# Fitting a helical minibinder to a bacterial toxin

The surface we are covering belongs to a bacterial toxin. It runs from a helix, across several strands and their neighbouring loops, to the end of the chain, and it offers aromatic rings, aliphatic side chains and exposed backbone.

Here is the target: MKVHKSALKHGIPEEDSIYAATWALWIEDLDEDSPARQLRLGFDQSGRLLEIVLLVFDSGNELIIHSMKARPHMKNLLP

And here is our starting minibinder, 90 residues long: DKKKSRSALRRLLRRAVRRALRKVARQISRLKKVIRHLLRRYRRAKKSKSKSEEDKREIRRIIKMIKIARKYAKRYREQDKKLKKKLKSL

Modelled complex:
Amino acid sequence: MKVHKSALKHGIPEEDSIYAATWALWIEDLDEDSPARQLRLGFDQSGRLLEIVLLVFDSGNELIIHSMKARPHMKNLLP
Amino acid sequence: DKKKSRSALRRLLRRAVRRALRKVARQISRLKKVIRHLLRRYRRAKKSKSKSEEDKREIRRIIKMIKIARKYAKRYREQDKKLKKKLKSL
Repeated sequence: MKVHKSALKHGIPEEDSIYAATWALWIEDLDEDSPARQLRLGFDQSGRLLEIVLLVFDSGNELIIHSMKARPHMKNLLP
Repeated sequence: DKKKSRSALRRLLRRAVRRALRKVARQISRLKKVIRHLLRRYRRAKKSKSKSEEDKREIRRIIKMIKIARKYAKRYREQDKKLKKKLKSL
């Protein structure tokens, strides 16, 4: 799992983005395209909820392209 | 023929419920892995012989994260039960 520079613009450290994506509480596919886009909601190492978008390539490789503190409305995706 | 139309509708509804059950099962499985990981972090943090204020803050954060993850796991298990009941009624 790698982090694209576009995922750095909101000041989330790469390590926190990878952690939140790895141990996500919620994962949803955004489209059926290839590479597949996924939305993930997960804690960073300090317990903040992040919203993350990543690409899943056919090889199984994963690339985080967006990472930020989860916006309040994203919590509505959780039960 | 209303009888055939109701049977076709029930088959479509069962398929949708089974799809929803697969999604909920994947969420429950993921949350079990998350909770297991957080419990390992908790145990590691507690093994520290000398606990700084940062170590104590980390333990409190991990406990909060475990509580939240268990809350969502419980809610998904409730959804699982409701969907299984609905499938039996179809």

At the outset, binder helix 1 lays Arg30, Leu31 and Val34 against the target's Ile27, Leu25 and Trp23, respectively, while its His37 and Arg41 hydrogen-bond to target Tyr19. On helix 2, Met65 and Ile68 meet target Phe43, and Tyr72, Arg75 and Tyr76 gather around the target's terminal Pro79.

All structures and all changes in binding are computed predictions, and no measurement has confirmed them. Every mutation is in the binder, and each design is built from, and compared with, the best design so far.

## 1. p.Gln79Glu

We begin with p.Gln79Glu, which by the model is about as likely to bind as the start. The glutamine, on helix 2, only grazes target Pro79, and glutamate finds no lasting partner. This position seems too peripheral for the charge to matter, and we keep glutamine.

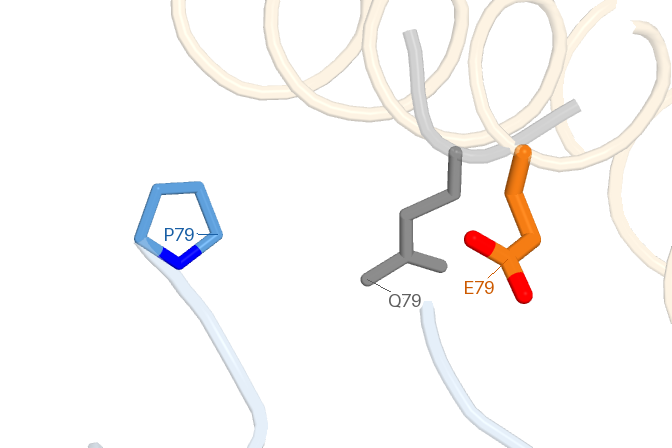
Here p.Gln79Glu is shown beside target Pro79, with the old side chain gray, the new one orange and the target blue. Each close-up shows one of several predicted models, with close polar atoms joined by dashes; the text goes by what most predictions agree on, which may be fewer bonds.

## 2. p.His37Leu + p.Met65Val

With p.His37Leu + p.Met65Val, the model finds binding far less likely. Originally, His37 hydrogen-bonds to target Tyr19 and leans on that ring and Trp23, while Met65 covers target Phe43 and Gly47. Leucine cannot make that bond, and valine has less reach than methionine. However, the variant cannot be placed reliably on the target, so we can neither read its contacts nor divide the blame. We drop both mutations.

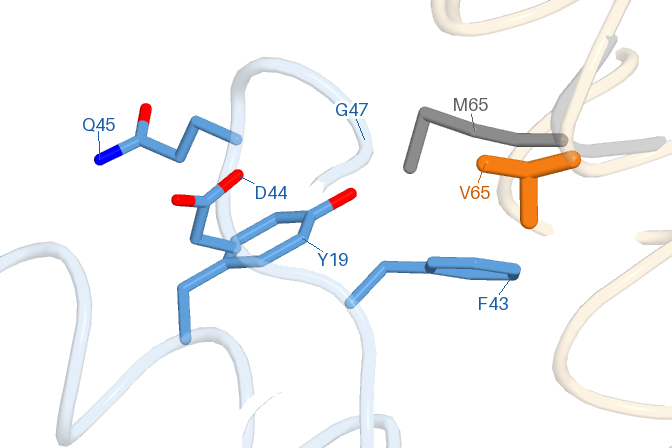
The p.Met65Val mutation is shown near target Tyr19, Phe43 and Gly47, with the variant laid onto the earlier design's pose.

## 3. p.Gln27Asn

The mutation p.Gln27Asn makes the design more likely to bind, by the model. On helix 1, glutamine only skims the target strand from Leu25 to Ile27. Asparagine, one methylene shorter, settles against target Trp26 and hydrogen-bonds to the backbone of Ile27. Nearby, binder Lys23 gains contact with target Trp26 and a salt bridge to Glu28, although binder Tyr72 leaves target Pro79. The shorter amide probably sits at a better distance from the strand. This becomes the best design so far.

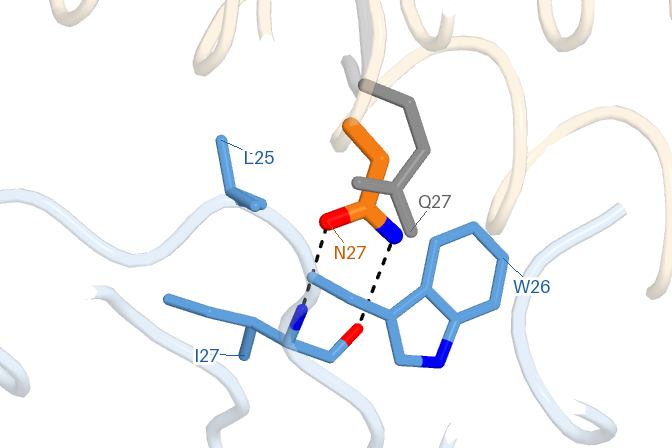
The site of p.Gln27Asn is drawn with target Leu25, Trp26 and Ile27.

## 4. p.Arg41Pro + p.Arg61Lys

Next comes p.Arg41Pro + p.Arg61Lys, and predicted binding becomes much less likely. Arg41 hydrogen-bonds to target Tyr19 and the backbone of Gln45, whereas proline holds on to nothing. On helix 2, Arg61 rests against target Ser46, which lysine scarcely reaches. Proline is the natural suspect, since it also lacks the backbone NH that a helix relies on, but the pair does not isolate it. Neither mutation is kept.

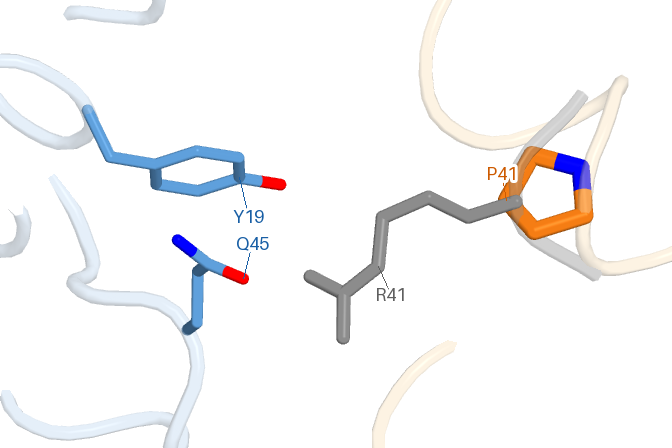
This view shows p.Arg41Pro with target Tyr19 and Gln45.

## 5. p.Ala69Val

By the model, p.Ala69Val is less likely to bind. Alanine on helix 2 has only a glancing contact with target Leu25. Valine makes a fuller one, while binder Gln79 loses touch with target Pro79. The contacts do not really explain the result, though valine's branching near the backbone suits helices poorly and may crowd this spot. Alanine stays.

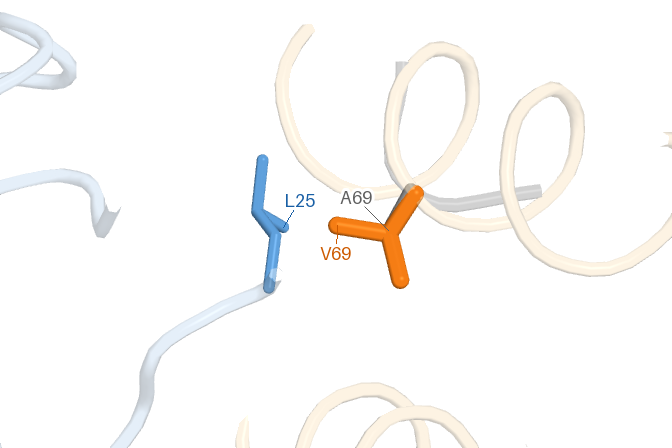
Here p.Ala69Val faces target Leu25.

## 6. p.Leu31Ala

For p.Leu31Ala, the modelled chance of binding falls. Leucine reaches from helix 1 to target Leu25, a classic hydrophobic pairing that alanine can hardly maintain. Binder Val34 picks up contact with that leucine, and binder Arg26 with target Ile27, but these apparently cannot replace the buried surface lost. We retain Leu31.

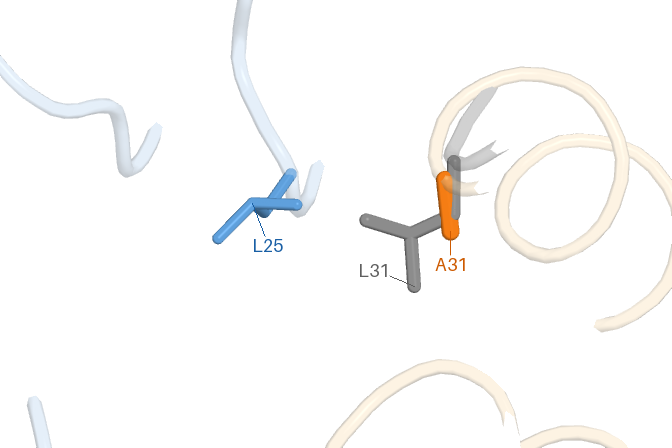
The p.Leu31Ala site appears opposite target Leu25.

## 7. p.Lys23Glu + p.Val34Ile

The pair p.Lys23Glu + p.Val34Ile is far less likely to bind, according to the model. Lys23, on helix 1, lies along target Trp26 and forms a salt bridge with Glu28. Glutamate gives that up and brings a negative charge close to target Asp29. Isoleucine keeps valine's contact with target Trp23 and adds Leu25, and binder Arg19 gains a salt bridge to target Glu32. Charge repulsion is a plausible cause, but the bulkier isoleucine may contribute too. Both are discarded.

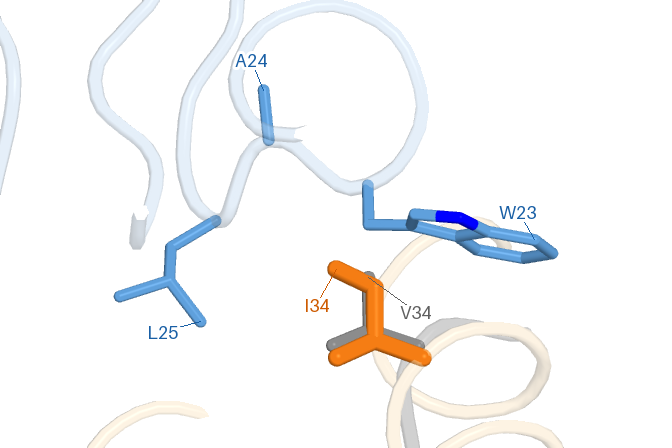
In this close-up, p.Val34Ile sits by target Trp23, Ala24 and Leu25.

## 8. p.Met65Phe

With p.Met65Phe, the design is much less likely to bind, by the model. The ring meets the same target residues as methionine, Phe43 and Gly47. Yet over on helix 1, binder Lys23 and Asn27 come away from target Trp26. Perhaps a rigid ring cannot mould itself to this patch and shifts the whole binder. We keep methionine.

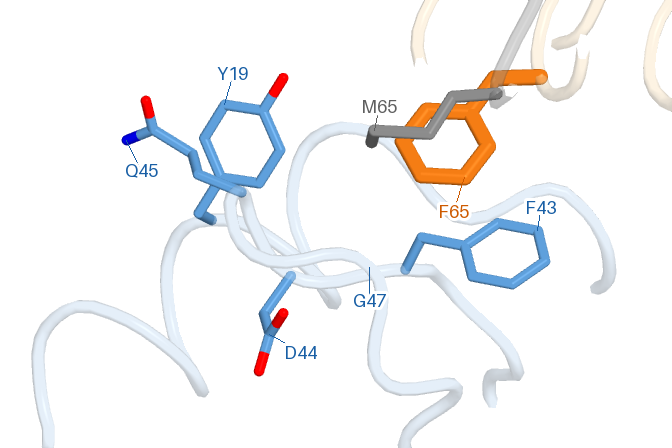
The p.Met65Phe mutation is drawn among target Tyr19, Phe43 and Gly47.

## 9. p.Arg26Gln

The model rates p.Arg26Gln as less likely to bind. Arginine on helix 1 forms a salt bridge with target Asp29, while neutral glutamine has no stable contact. Binder Lys23 and Asn27 also slip off target Trp26. A positive charge appears to help hold this part of the helix beside the acidic stretch, so Arg26 remains.

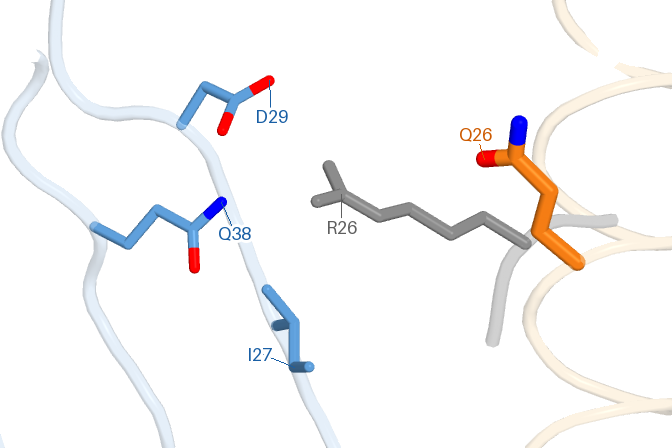
Here we see p.Arg26Gln with target Ile27, Asp29 and Gln38.

## 10. p.Asn27Phe

Introducing p.Asn27Phe leaves the design far less likely to bind in the model. Phenylalanine lies against target Trp26 and Ile27 but cannot make asparagine's hydrogen bond to the strand backbone. Binder Lys23 also loses its hold on target Trp26 and Glu28. Together with the glutamine we started from, this suggests that the site favors a compact polar group. Asparagine stays.

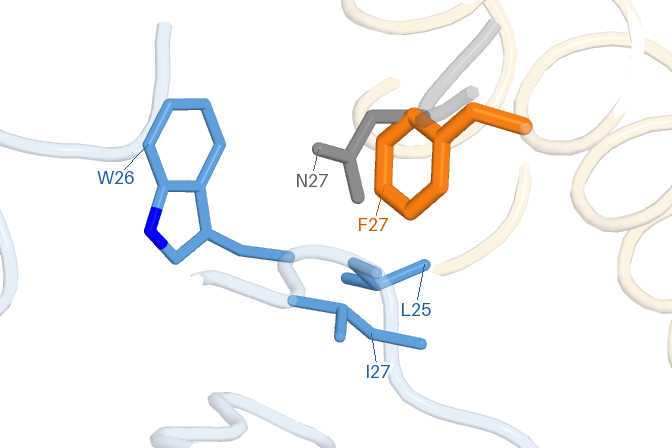
The view places p.Asn27Phe alongside target Leu25, Trp26 and Ile27.

## 11. p.Met65Ser

For p.Met65Ser, binding is predicted to be much less likely. Serine hydrogen-bonds to target Tyr19 but abandons Phe43 and Gly47, and binder Arg41 loses its bond to the backbone of target Gln45. Both a small polar residue and a large ring now fare badly here, as does the pair containing valine. We can infer that the patch suits a long, flexible, nonpolar chain, and Met65 is retained.

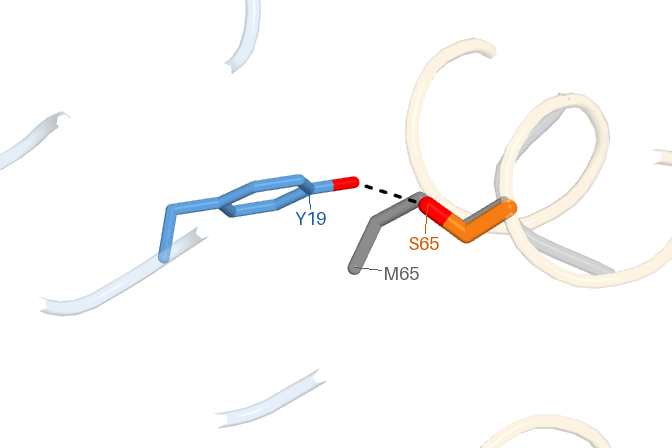
The p.Met65Ser mutation is shown with target Tyr19, with the old binder laid onto the new pose.

## 12. p.Tyr72Phe

By the model, p.Tyr72Phe is more likely to bind. Tyrosine on helix 2 contacts target Leu78; without the hydroxyl, the ring nestles among target Leu25, Trp26, Leu78 and Pro79. Removing a polar group probably lets it sit deeper in this hydrophobic cluster.

Elsewhere, binder Lys71 reaches target Pro79, and binder Arg61 and Arg75 gain hydrogen bonds to the backbone of target Ser46 and Leu77, respectively. Binder Lys23 loses its contacts with target Trp26 and Glu28, so those seem dispensable. We carry Phe72 forward with Asn27.

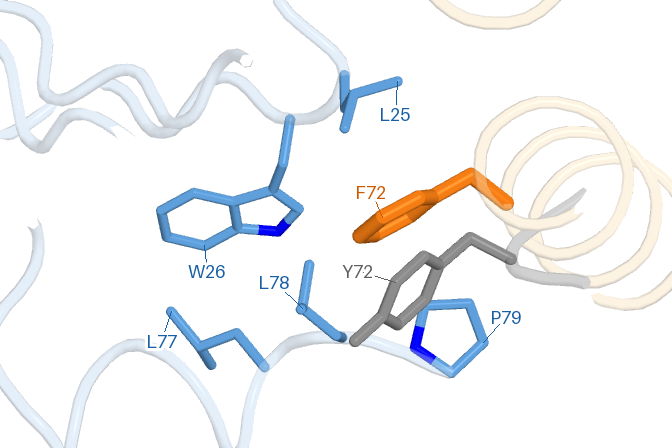
Here p.Tyr72Phe is surrounded by target Leu25, Trp26, Leu78 and Pro79.

## 13. p.Val34Leu

The modelled likelihood of binding drops with p.Val34Leu. Valine rests on target Trp23, and leucine touches both Trp23 and Leu25, while binder Ile68 also gains contact with that target leucine. The added contacts do not account for the decline. The space may simply fit valine better, which would also be consistent with the earlier pair containing isoleucine. We stay with Val34.

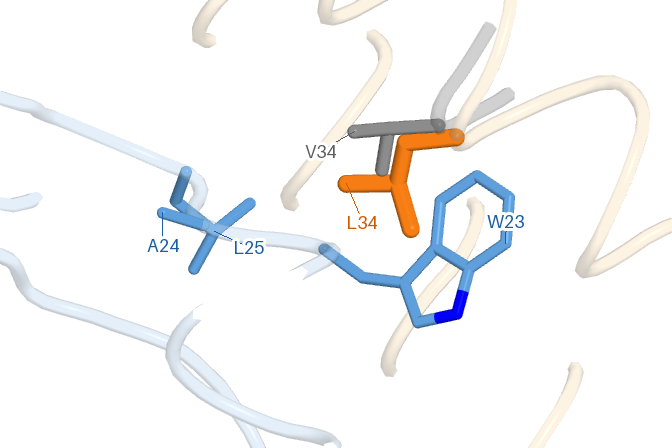
This close-up shows p.Val34Leu next to target Trp23, Ala24 and Leu25.

## 14. p.Arg61Ala + p.Lys64Tyr

Together, p.Arg61Ala + p.Lys64Tyr make binding more likely, by the model. Alanine gives up arginine's hydrogen bond to the backbone of target Ser46 and only brushes that residue. A turn along helix 2, Lys64 has no regular partner, whereas tyrosine lies against target Phe43. The aromatic contact may outweigh the lost bond, although neither mutation is tested alone. Both join the best design so far.

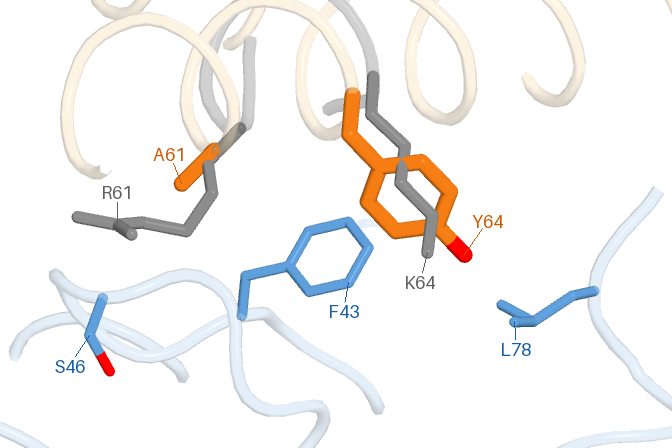
The pair p.Arg61Ala + p.Lys64Tyr is drawn with target Phe43, Ser46 and Leu78.

## 15. p.Lys33Arg

With p.Lys33Arg, the model sees essentially the same chance of binding. Both side chains are long and positive, and from helix 1 both just skim target Trp23. The swap changes little at the interface, and lysine remains.

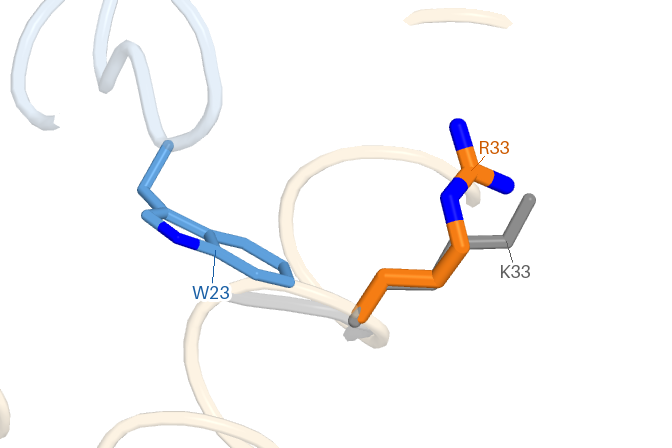
Here p.Lys33Arg appears near target Trp23.

## 16. p.Lys71Phe + p.Arg75Ser

The combination p.Lys71Phe + p.Arg75Ser is about equally likely to bind, by the model. Phenylalanine takes over lysine's contact with target Pro79. Serine loses arginine's contact with that proline and its hydrogen bonds to the backbone of target Leu77 and Leu78. Meanwhile, binder Ile68 gains target Leu25, Leu78 and Pro79, and binder Phe72 leaves Pro79. Gains and losses may cancel, and we adopt neither mutation.

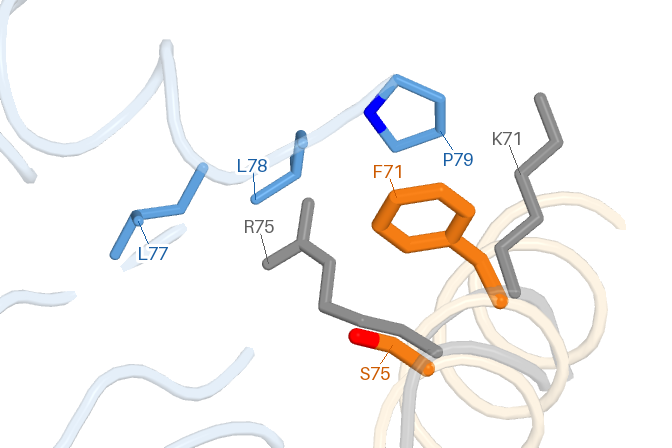
The pair p.Lys71Phe + p.Arg75Ser is shown beside target Leu77, Leu78 and Pro79.

## 17. p.Arg75Trp

For p.Arg75Trp, the predicted likelihood of binding hardly moves. Tryptophan trades arginine's hold on target Leu77, Leu78 and Pro79 for contact with target Trp26. As with serine, those backbone hydrogen bonds vanish without a net penalty, suggesting that this position on helix 2 is tolerant. We keep arginine.

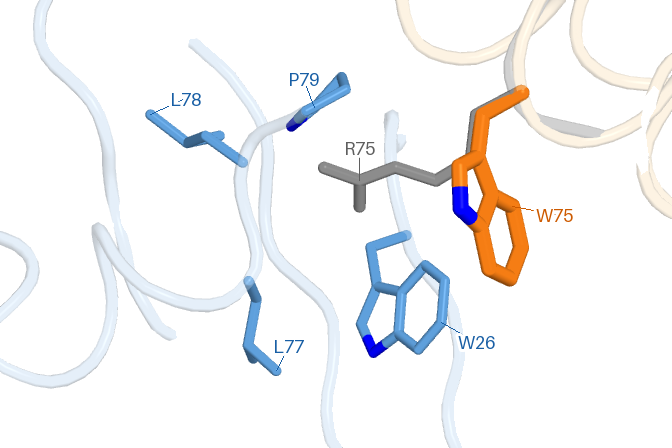
This view shows p.Arg75Trp with target Trp26, Leu77, Leu78 and Pro79.

## What this target wants

The best design overall is design 14, carrying p.Gln27Asn + p.Arg61Ala + p.Lys64Tyr + p.Tyr72Phe. By the model, it is far more likely to bind than the start, and its interface is predicted with confidence.

Its sequence is: DKKKSRSALRRLLRRAVRRALRKVARNISRLKKVIRHLLRRYRRAKKSKSKSEEDKREIRAIIYMIKIARKFAKRYREQDKKLKKKLKSL

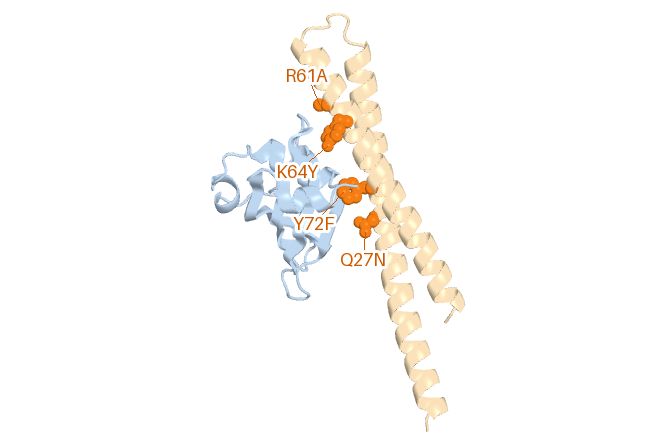
The whole final complex shows the target in pale blue and the binder in pale orange, with side chains that differ from the start as orange spheres.

On binder helix 1, the predictions favor Leu31 against target Leu25 and a compact Val34 against target Trp23. They prefer a short amide at binder position 27, beside the strand, and a positive side chain at position 26, near target Asp29. Binder His37 and Arg41 keep their hydrogen bonds to target Tyr19, and replacing either fares very badly, though only paired mutations test them.

On helix 2, they favor flexible Met65 over target Phe43 and Gly47, flanked by Ile68 and by Tyr64, which arrives together with Ala61. Binder position 72 does better with phenylalanine than tyrosine among target Leu25, Trp26, Leu78 and Pro79. Binder positions 33, 75 and 79 tolerate the substitutions tried.

The predictions argue against extra bulk at binder positions 27, 34 and 69, against shortening Leu31, and against a ring or a small polar residue at position 65. More tentatively, they discourage proline within the contacting helix and negative charge facing target Glu28 and Asp29. On this surface, they favor side chains that fit closely, and an added contact alone is no guarantee of improvement.